Scientist: The target is a flavoprotein domain-containing protein from unclassified Ignavibacteriota: MKNKNIILGITGSISAYKSPFLVRELIKEGASVNCVITPSGKKFVSKLVLDNLSRNKTIDDMFDDKFQDSGSWHIEKAQKCDLFIIAPCSANTLAKIANGFCDNALTTLTTAIPKGIPKLLAPAMDSDMWENKAIQRNVAQLKEDGYIVLDPEYGELASGIIGQGRLPEVLNLIASIKEYI

The starting design is a 93-residue minibinder: SYQAILDELAKIKDPKLMRLGHLLFQMALVSEFLLEQGKSKEDVAKFMRELGEQNGIDPKDVKKMEKVLEKYNGDSTAKFFLEMIKTMYKILQ

In silico complex, binder last:
């Protein structure tokens, strides 16, 4: 991944605790990483942690109603990225992207990623949410729209339930990124 | 391995301690990275204090976490994490 520009979106899931490890491993692979974190993602990972690991300013949603104030900096980063990934991608963020909601920095930035740039989504949620028909319809729509939706892994989930819904292991996420970058 | 640490943190039943364990893991991860990049111990301590202040970390809870994790001490990565927790306790007091 040497000299590749990656935008990493981080959303509200307990597996967001793994995102700093993902950032560090991407940096070790030689990538440039620009993080974008949702308000819910900030409950699990601080901007300070991501800024220090990526050595880039993390984009967060500072204003609820200022979509037009995103500035050219965010658009410039989107235009220069070689791969866009959201890991973890919450069920809520899947729904927003599938249905065209642009209510935070991450969902807005998603619409600015050029056609032809790989857009990966790594869903993470409890297995009953993953199996929900509405969530699966959103996943199907995203695949049809050209997103690469990575399958969640099977294992013990935060609720204690054993099932499909875990964020892929960080090394598996890196292997998936390498496949498309 | 870092995944082994994450798996041990997931076994903590107290939600507040579990969240603290993940935050301390993040602090250790960044601290290790800063040292690898040639940052001074003073730079690392500054980061730890800043993160601790932002998150309202109580040093008493850090000491409690140290005791919980000593029971799961295993490989070299786990030993490094425990040494970082001891350092964090001293810095955050």
């Amino acid at each position: 991944m040497k000299n590749k520009n990656i935008i990493l979106g981080i959303t509200g899931s307990i597996s967001a605790y793994k995102s700093p490890f993902l950032v560090r491993e991407l940096i070790k692979e030689g990538a440039s990483v620009n993080c974008v974190i949702t308000p819910s993602g900030k409950k699990f990972v601080s901007k300070l942690v991501l800024d220090n690991l990526s050595r880039n300013k993390t984009i967060d949603d500072m204003f609820d109603d200022k979509f037009q104030d995103s500035g050219s900096w965010h658009i410039e980063k989107a235009q220069k990225c070689d791969l866009f990934i959201i890991a973890p991608c919450s069920a809520n963020t899947l729904a927003k992207i599938a249905n065209g909601f642009c209510d935070n920095a991450l969902t807005t930035l998603t619409t600015a990623i050029p056609k032809g740039i790989p857009k990966l989504l790594a869903p993470a949620m409890d297995s009953d949410m993953w199996e929900n028909k509405a969530i699966q319809r959103n996943v199907a729509q995203l695949k049809e729209d050209g997103y690469i939706v990575l399958d969640p892994e099977y294992g013990e989930l935060a609720s204690g339930i054993i099932g499909q819904g875990r964020l892929p292991e960080v090394l598996n996420l890196i292997a998936s990124i390498k496949e498309y970058i | 391995s870092y995944q082994a640490i994450l798996d041990e943190l997931a076994k903590i039943k107290d939600p507040k301690l579990m969240r603290l364990g993940h935050l301390l893991f993040q602090m250790a991860l960044v601290s290790e990275f800063l040292l690898e990049q040639g940052k001074s111990k003073e730079d690392v301590a500054k980061f730890m204090r800043e993160l601790g202040e932002q998150n309202g970390i109580d040093p008493k809870d850090v000491k409690k976490m140290e005791k919980v994790l000593e029971k799961y001490n295993g490989d070299s990565t786990a030993k490094f994490f425990l040494e970082m927790i001891k350092t964090m306790y001293k810095i955050l007091q």

How does it sit?

Colleague: Binder helix 2 lies across target Y17, P20, F21, R24, V49 and L53. Helix 1 reaches target K18, F21, R24 and E169, while helix 3 covers target L48. These structures, and every verdict on whether binding rises, falls or holds, are computed rather than measured.

Scientist: Call the best design so far the parent. If it acquires Q to Y at position 26, which way does binding move?

Colleague: Binder Q26, in helix 2, rests against target P20 and V49 and hydrogen-bonds to the F44 backbone. Predicted binding moves sharply downward. Tyrosine touches target Y17, P20, V45 and V49 but loses the hydrogen bond, which extra packing apparently cannot replace.

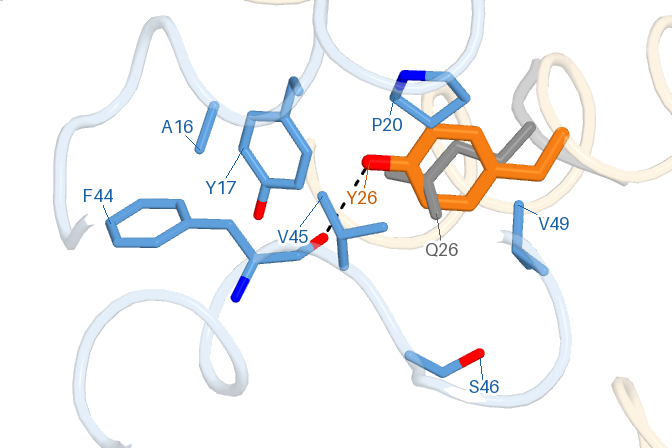
Q (gray) to Y (orange) at position 26, with target residues including Y17, P20, F44 and V49 in blue. These views use one predicted model apiece and draw its polar contacts as dashes; only those that persist from model to model count as bonds in the text.

Scientist: Does E to Q at position 50 make a weaker binder?

Colleague: Binder E50, in helix 3, leans on target L48. The mutant is predicted to be about equivalent. Glutamine only grazes L48, and binder M18 loses target I14, but the negative charge seems dispensable.

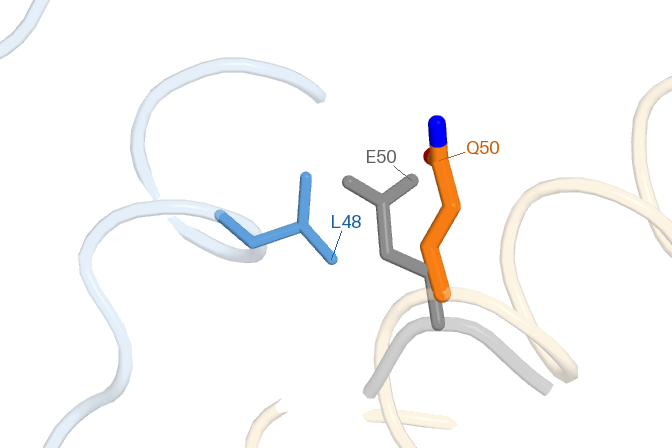
E to Q at position 50, beside target L48.

Scientist: True or false: Q to K at position 26 strengthens binding.

Colleague: This again replaces the glutamine bonded to the target's F44 backbone. False; predicted binding is far weaker. The mutant cannot be placed reliably, so its contacts are unknown. Burying a charge beside nonpolar residues may be costly.

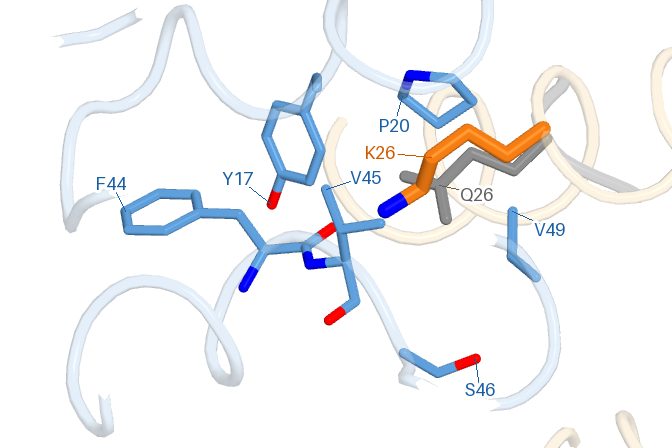
Q to K at position 26, overlaid on the parent's pose, near target P20, F44 and V49.

Scientist: What happens with Q to W at position 54?

Colleague: Binder Q54, in helix 3, touches target L48. Binding is expected to stay level. Tryptophan meets the same leucine, while binder Q3 loses target E169 and binder M18 loses target I14. The bulk seems to add little.

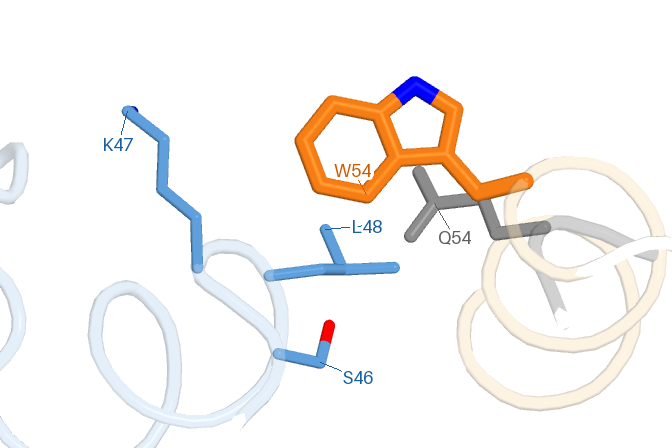
Q to W at position 54, with target S46, K47 and L48.

Scientist: Identify the impact of Q to D at position 3.

Colleague: Binder Q3, in helix 1, lies against target E169. Predicted strength is essentially unaffected. Aspartate gains a salt bridge to target K18 and a hydrogen bond to the V170 backbone, perhaps offset by repulsion from E169.

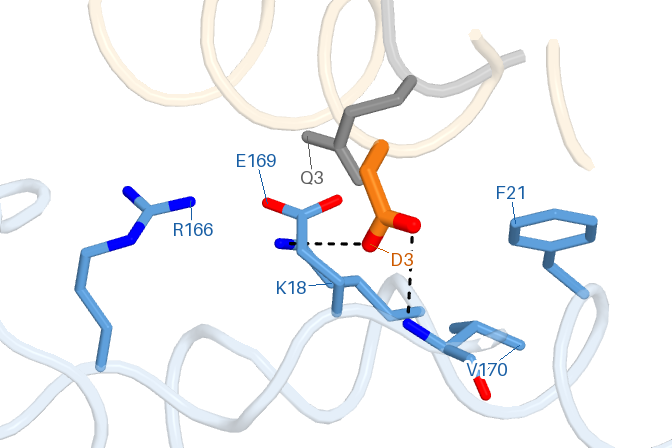
Q to D at position 3, with target K18, E169 and V170.

Scientist: Suppose the parent takes Q to N at position 3. Where does binding go?

Colleague: Glutamine's contact with target E169 is again at stake. Probably nowhere; the prediction stays flat. Asparagine hydrogen-bonds to E169, apparently an even trade. The starting design remains the parent.

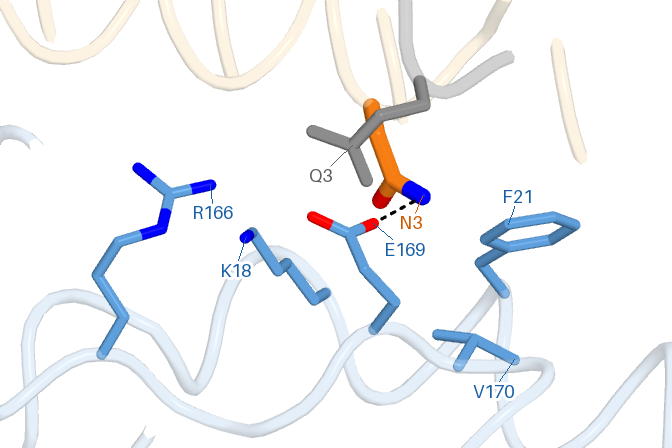
Q to N at position 3, with target K18, E169 and V170.

Scientist: I wonder whether L to R at position 29 weakens binding.

Colleague: Binder L29, in helix 2, nestles among target P20, F21 and R24. Yes, it is predicted weaker. Arginine keeps F21 but puts a positive charge near R24, probably a poor fit. Binder Y2 also loses target R24, and binder Q3 loses target E169.

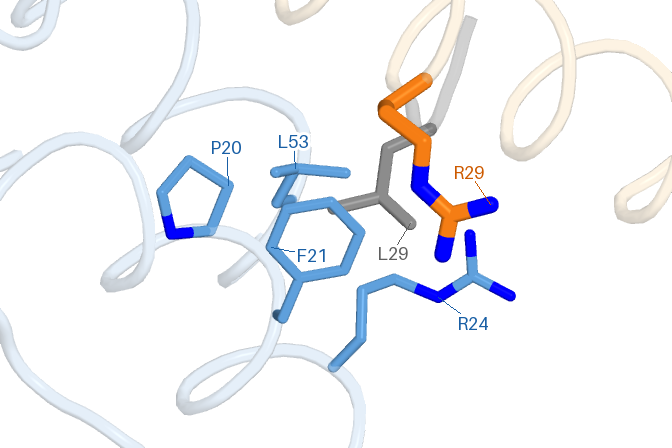
L to R at position 29, among target P20, F21, R24 and L53.

Scientist: True or false: Q to E at position 3 strengthens binding.

Colleague: The parent's glutamine rests only on target E169. True, predicted binding improves, and this mutant becomes the parent. Glutamate contacts target K18, E169 and V170, forming a salt bridge to K18 and a hydrogen bond to the V170 backbone. Aspartate makes those bonds too, so the longer reach may allow better geometry despite nearby E169. Binder Q26 and V30 give up some packing around target V49.

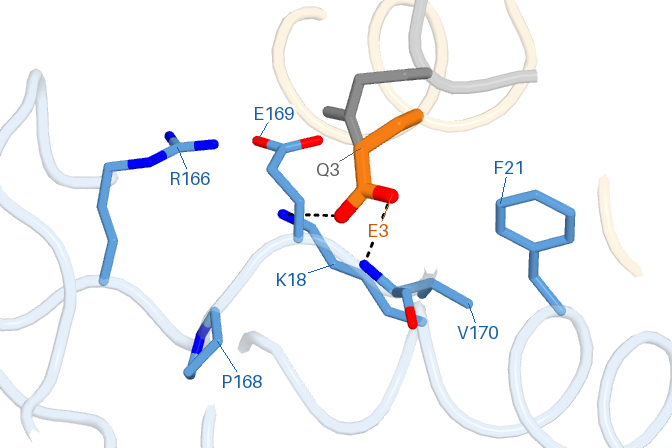
Q to E at position 3, with target K18, E169 and V170.

Scientist: What happens when the binder carries H to L at position 22?

Colleague: Binder H22, in helix 2, sits against target Y17. Predicted binding deteriorates. Leucine still meets Y17, but binder M18 no longer does. Although packing around target V49 returns, a flat, polar ring may suit the tyrosine better.

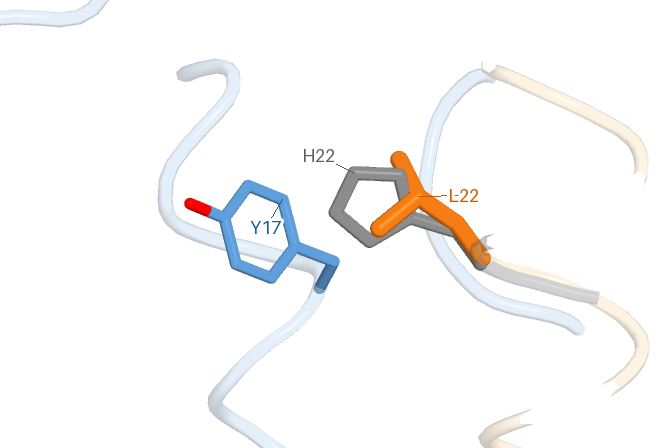
H to L at position 22, beside target Y17.

Scientist: What is the impact of Y to K at position 2?

Colleague: Binder Y2, in helix 1, covers target F21 and R24. Computed binding strength increases, making this the parent, with E3 retained. Lysine keeps F21 but sits near the like-charged R24. Meanwhile, binder E36 gains a salt bridge to R24 and binder V30 regains target N52, so the benefit may be indirect.

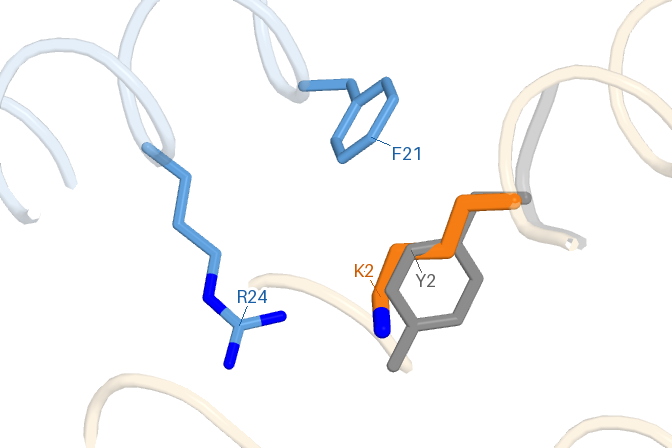
Y to K at position 2, with target F21 and R24.

Scientist: If this parent acquires L to M at position 34, which way does binding move?

Colleague: Binder L34, in helix 2, only brushes target N52. Downward, by prediction. Methionine is equally peripheral, but binder E36 switches its salt bridge from target R24 to K28, among other shifts. That rearrangement may be the cost.

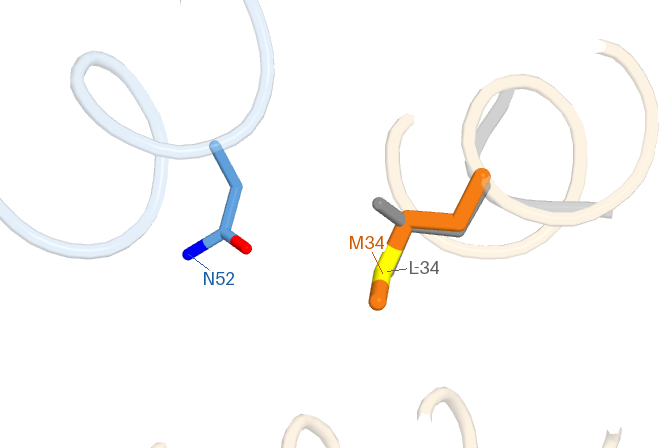
L to M at position 34, near target N52.

Scientist: Does L to M at position 51 weaken it?

Colleague: Binder L51, in helix 3, contacts target L48 and V49. Not weaker, just about equivalent in the prediction, so the parent stays. Methionine keeps V49 while binder E50 settles onto target L48, possibly compensating.

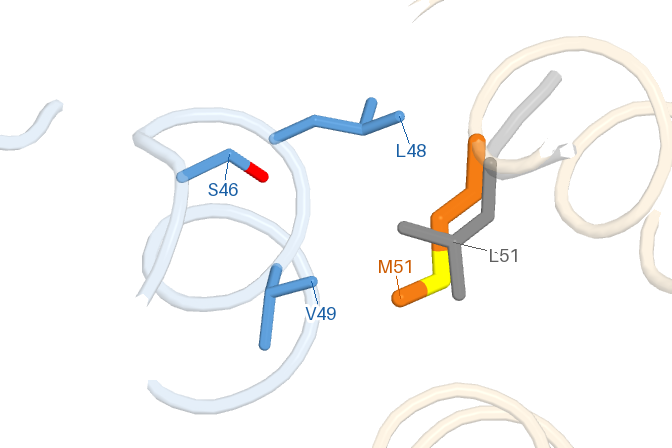
L to M at position 51, with target S46, L48 and V49.

Scientist: True or false: E to S at position 3 strengthens binding.

Colleague: Binder E3 pairs with target K18, touches E169 and bonds to the V170 backbone. False; predicted binding gets much weaker. Serine only hydrogen-bonds to E169, and binder Q54 loses target L48. Serine probably lacks both the charge and the reach that serve glutamate here.

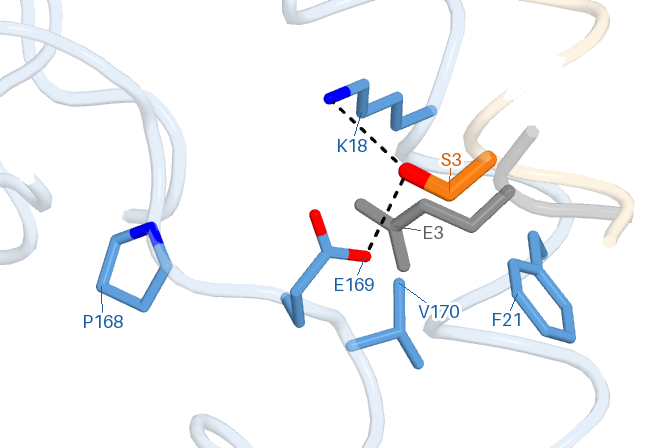
E to S at position 3, with target K18, E169 and V170.

Scientist: What happens with R to F at position 19?

Colleague: Binder R19, in helix 2, hardly reaches target Y17. Modelled binding deteriorates severely. Phenylalanine merely skims target Y17 and K43, and these contacts do not explain the loss.

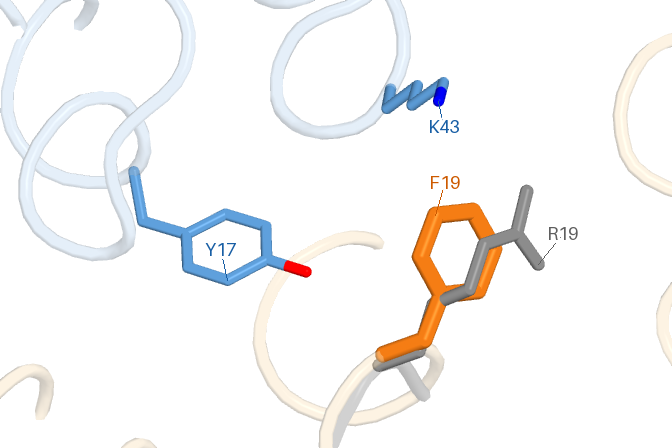
R to F at position 19, near target Y17 and K43.

Scientist: Identify the impact of E to Q at position 32.

Colleague: Binder E32, in helix 2, lies against target R24 in a salt bridge. Predicted strength decreases. Glutamine scarcely meets R24, and binder L29 loses target F21. Since the side chains are similar in size, the lost charge is the likely cause.

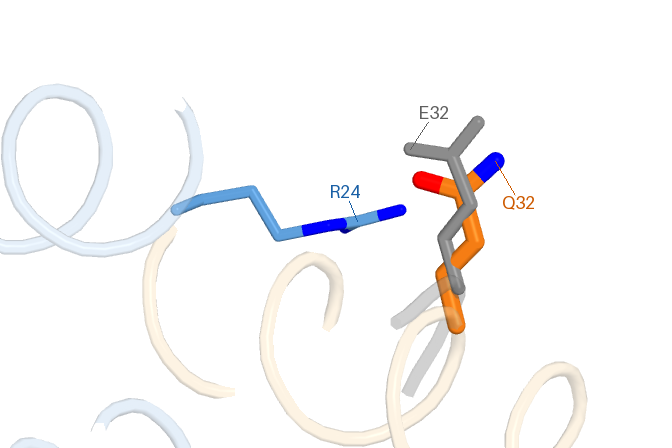
E to Q at position 32, beside target R24.

Scientist: Suppose the parent takes E to D at position 50. Where does binding go?

Colleague: In this parent, E50 only grazes target L48. Predicted binding goes down. Aspartate also grazes it, and binder K2 comes near the like-charged target K28. That repulsion might contribute, but the local contacts explain little.

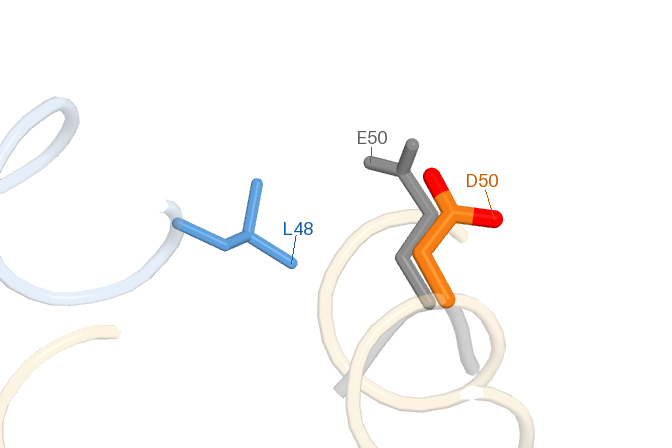
E to D at position 50, beside target L48.

Scientist: Can you tell me whether R to M at position 19 weakens binding?

Colleague: The arginine has just its glancing contact with target Y17. Yes, the mutant is predicted weaker. Methionine touches Y17 as faintly, and binder K2 nears target K28, with some packing gained elsewhere. Both nonpolar replacements lose, suggesting that arginine's charge or polarity matters.

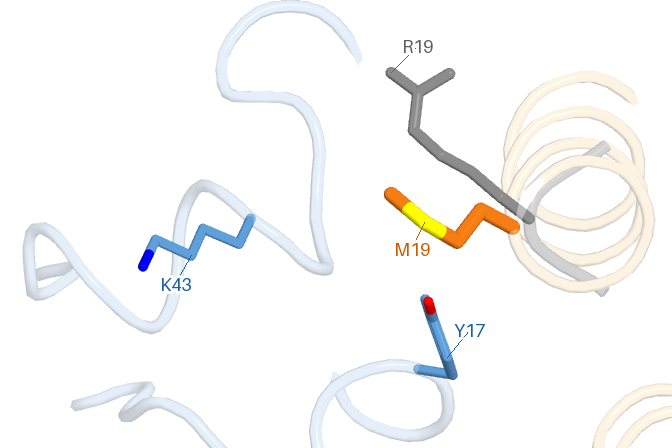
R to M at position 19, near target Y17 and K43.

Scientist: True or false: E to I at position 50 strengthens binding.

Colleague: The glutamate sits at the fringe of target L48. False; predicted binding is far weaker. Isoleucine also barely reaches L48. Among other shifts, binder F33 loses target I27, binder Q54 loses target L48, and binder K2 nears target K28. With glutamine tolerated in the starting design and aspartate disfavored here, helix 3 may prefer a long, polar, helix-friendly residue.

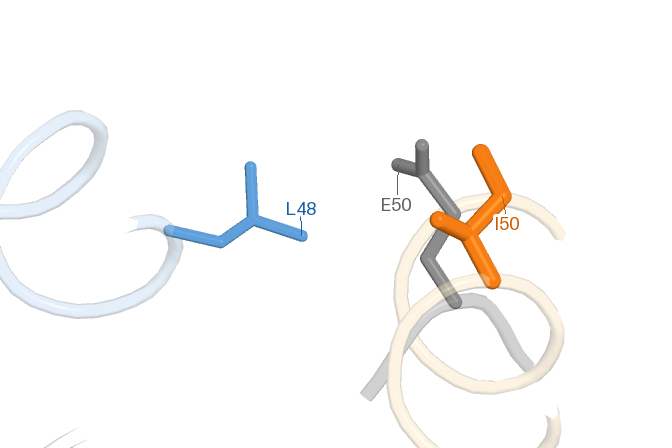
E to I at position 50, beside target L48.

Scientist: Which design comes out best overall?

Colleague: The one carrying Q to E at position 3 and Y to K at position 2. It is predicted to bind far better than the start, with a confidently modelled interface: SKEAILDELAKIKDPKLMRLGHLLFQMALVSEFLLEQGKSKEDVAKFMRELGEQNGIDPKDVKKMEKVLEKYNGDSTAKFFLEMIKTMYKILQ

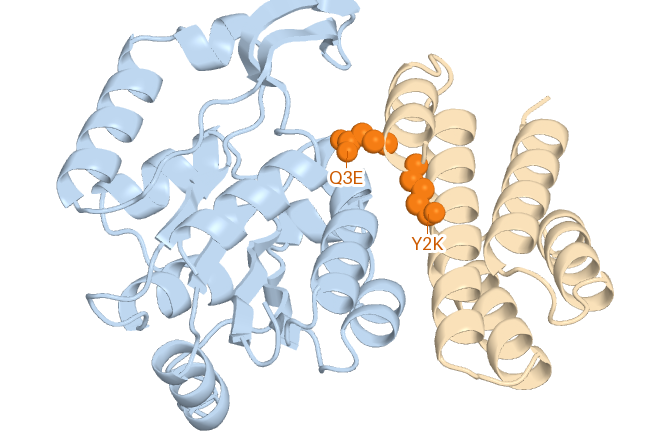
The whole final complex, with the target pale blue, the binder pale orange and the mutated side chains K2 and E3 as orange spheres.

Scientist: So what does this target want from a binder?

Colleague: On helix 1, the predictions favor glutamate at position 3, reaching target K18 and the V170 backbone, and lysine over tyrosine at position 2. On helix 2, they favor glutamine at 26 for the target's F44 backbone, histidine at 22 against target Y17, nonpolar leucine at 29 against target P20 and F21, and an acid at 32 facing target R24. Binder V30, F33, F47 and L51 supply further nonpolar packing, though only position 51 is probed, and it accepts methionine.

The predictions disfavor tyrosine or lysine at 26, arginine at 29, serine at 3 and neutralizing 32. They also caution against treating the rim as free to change: binder R19, L34 and E50 hardly touch the target, yet nonpolar residues at 19, methionine at 34, and aspartate or isoleucine at 50 all lower predicted binding.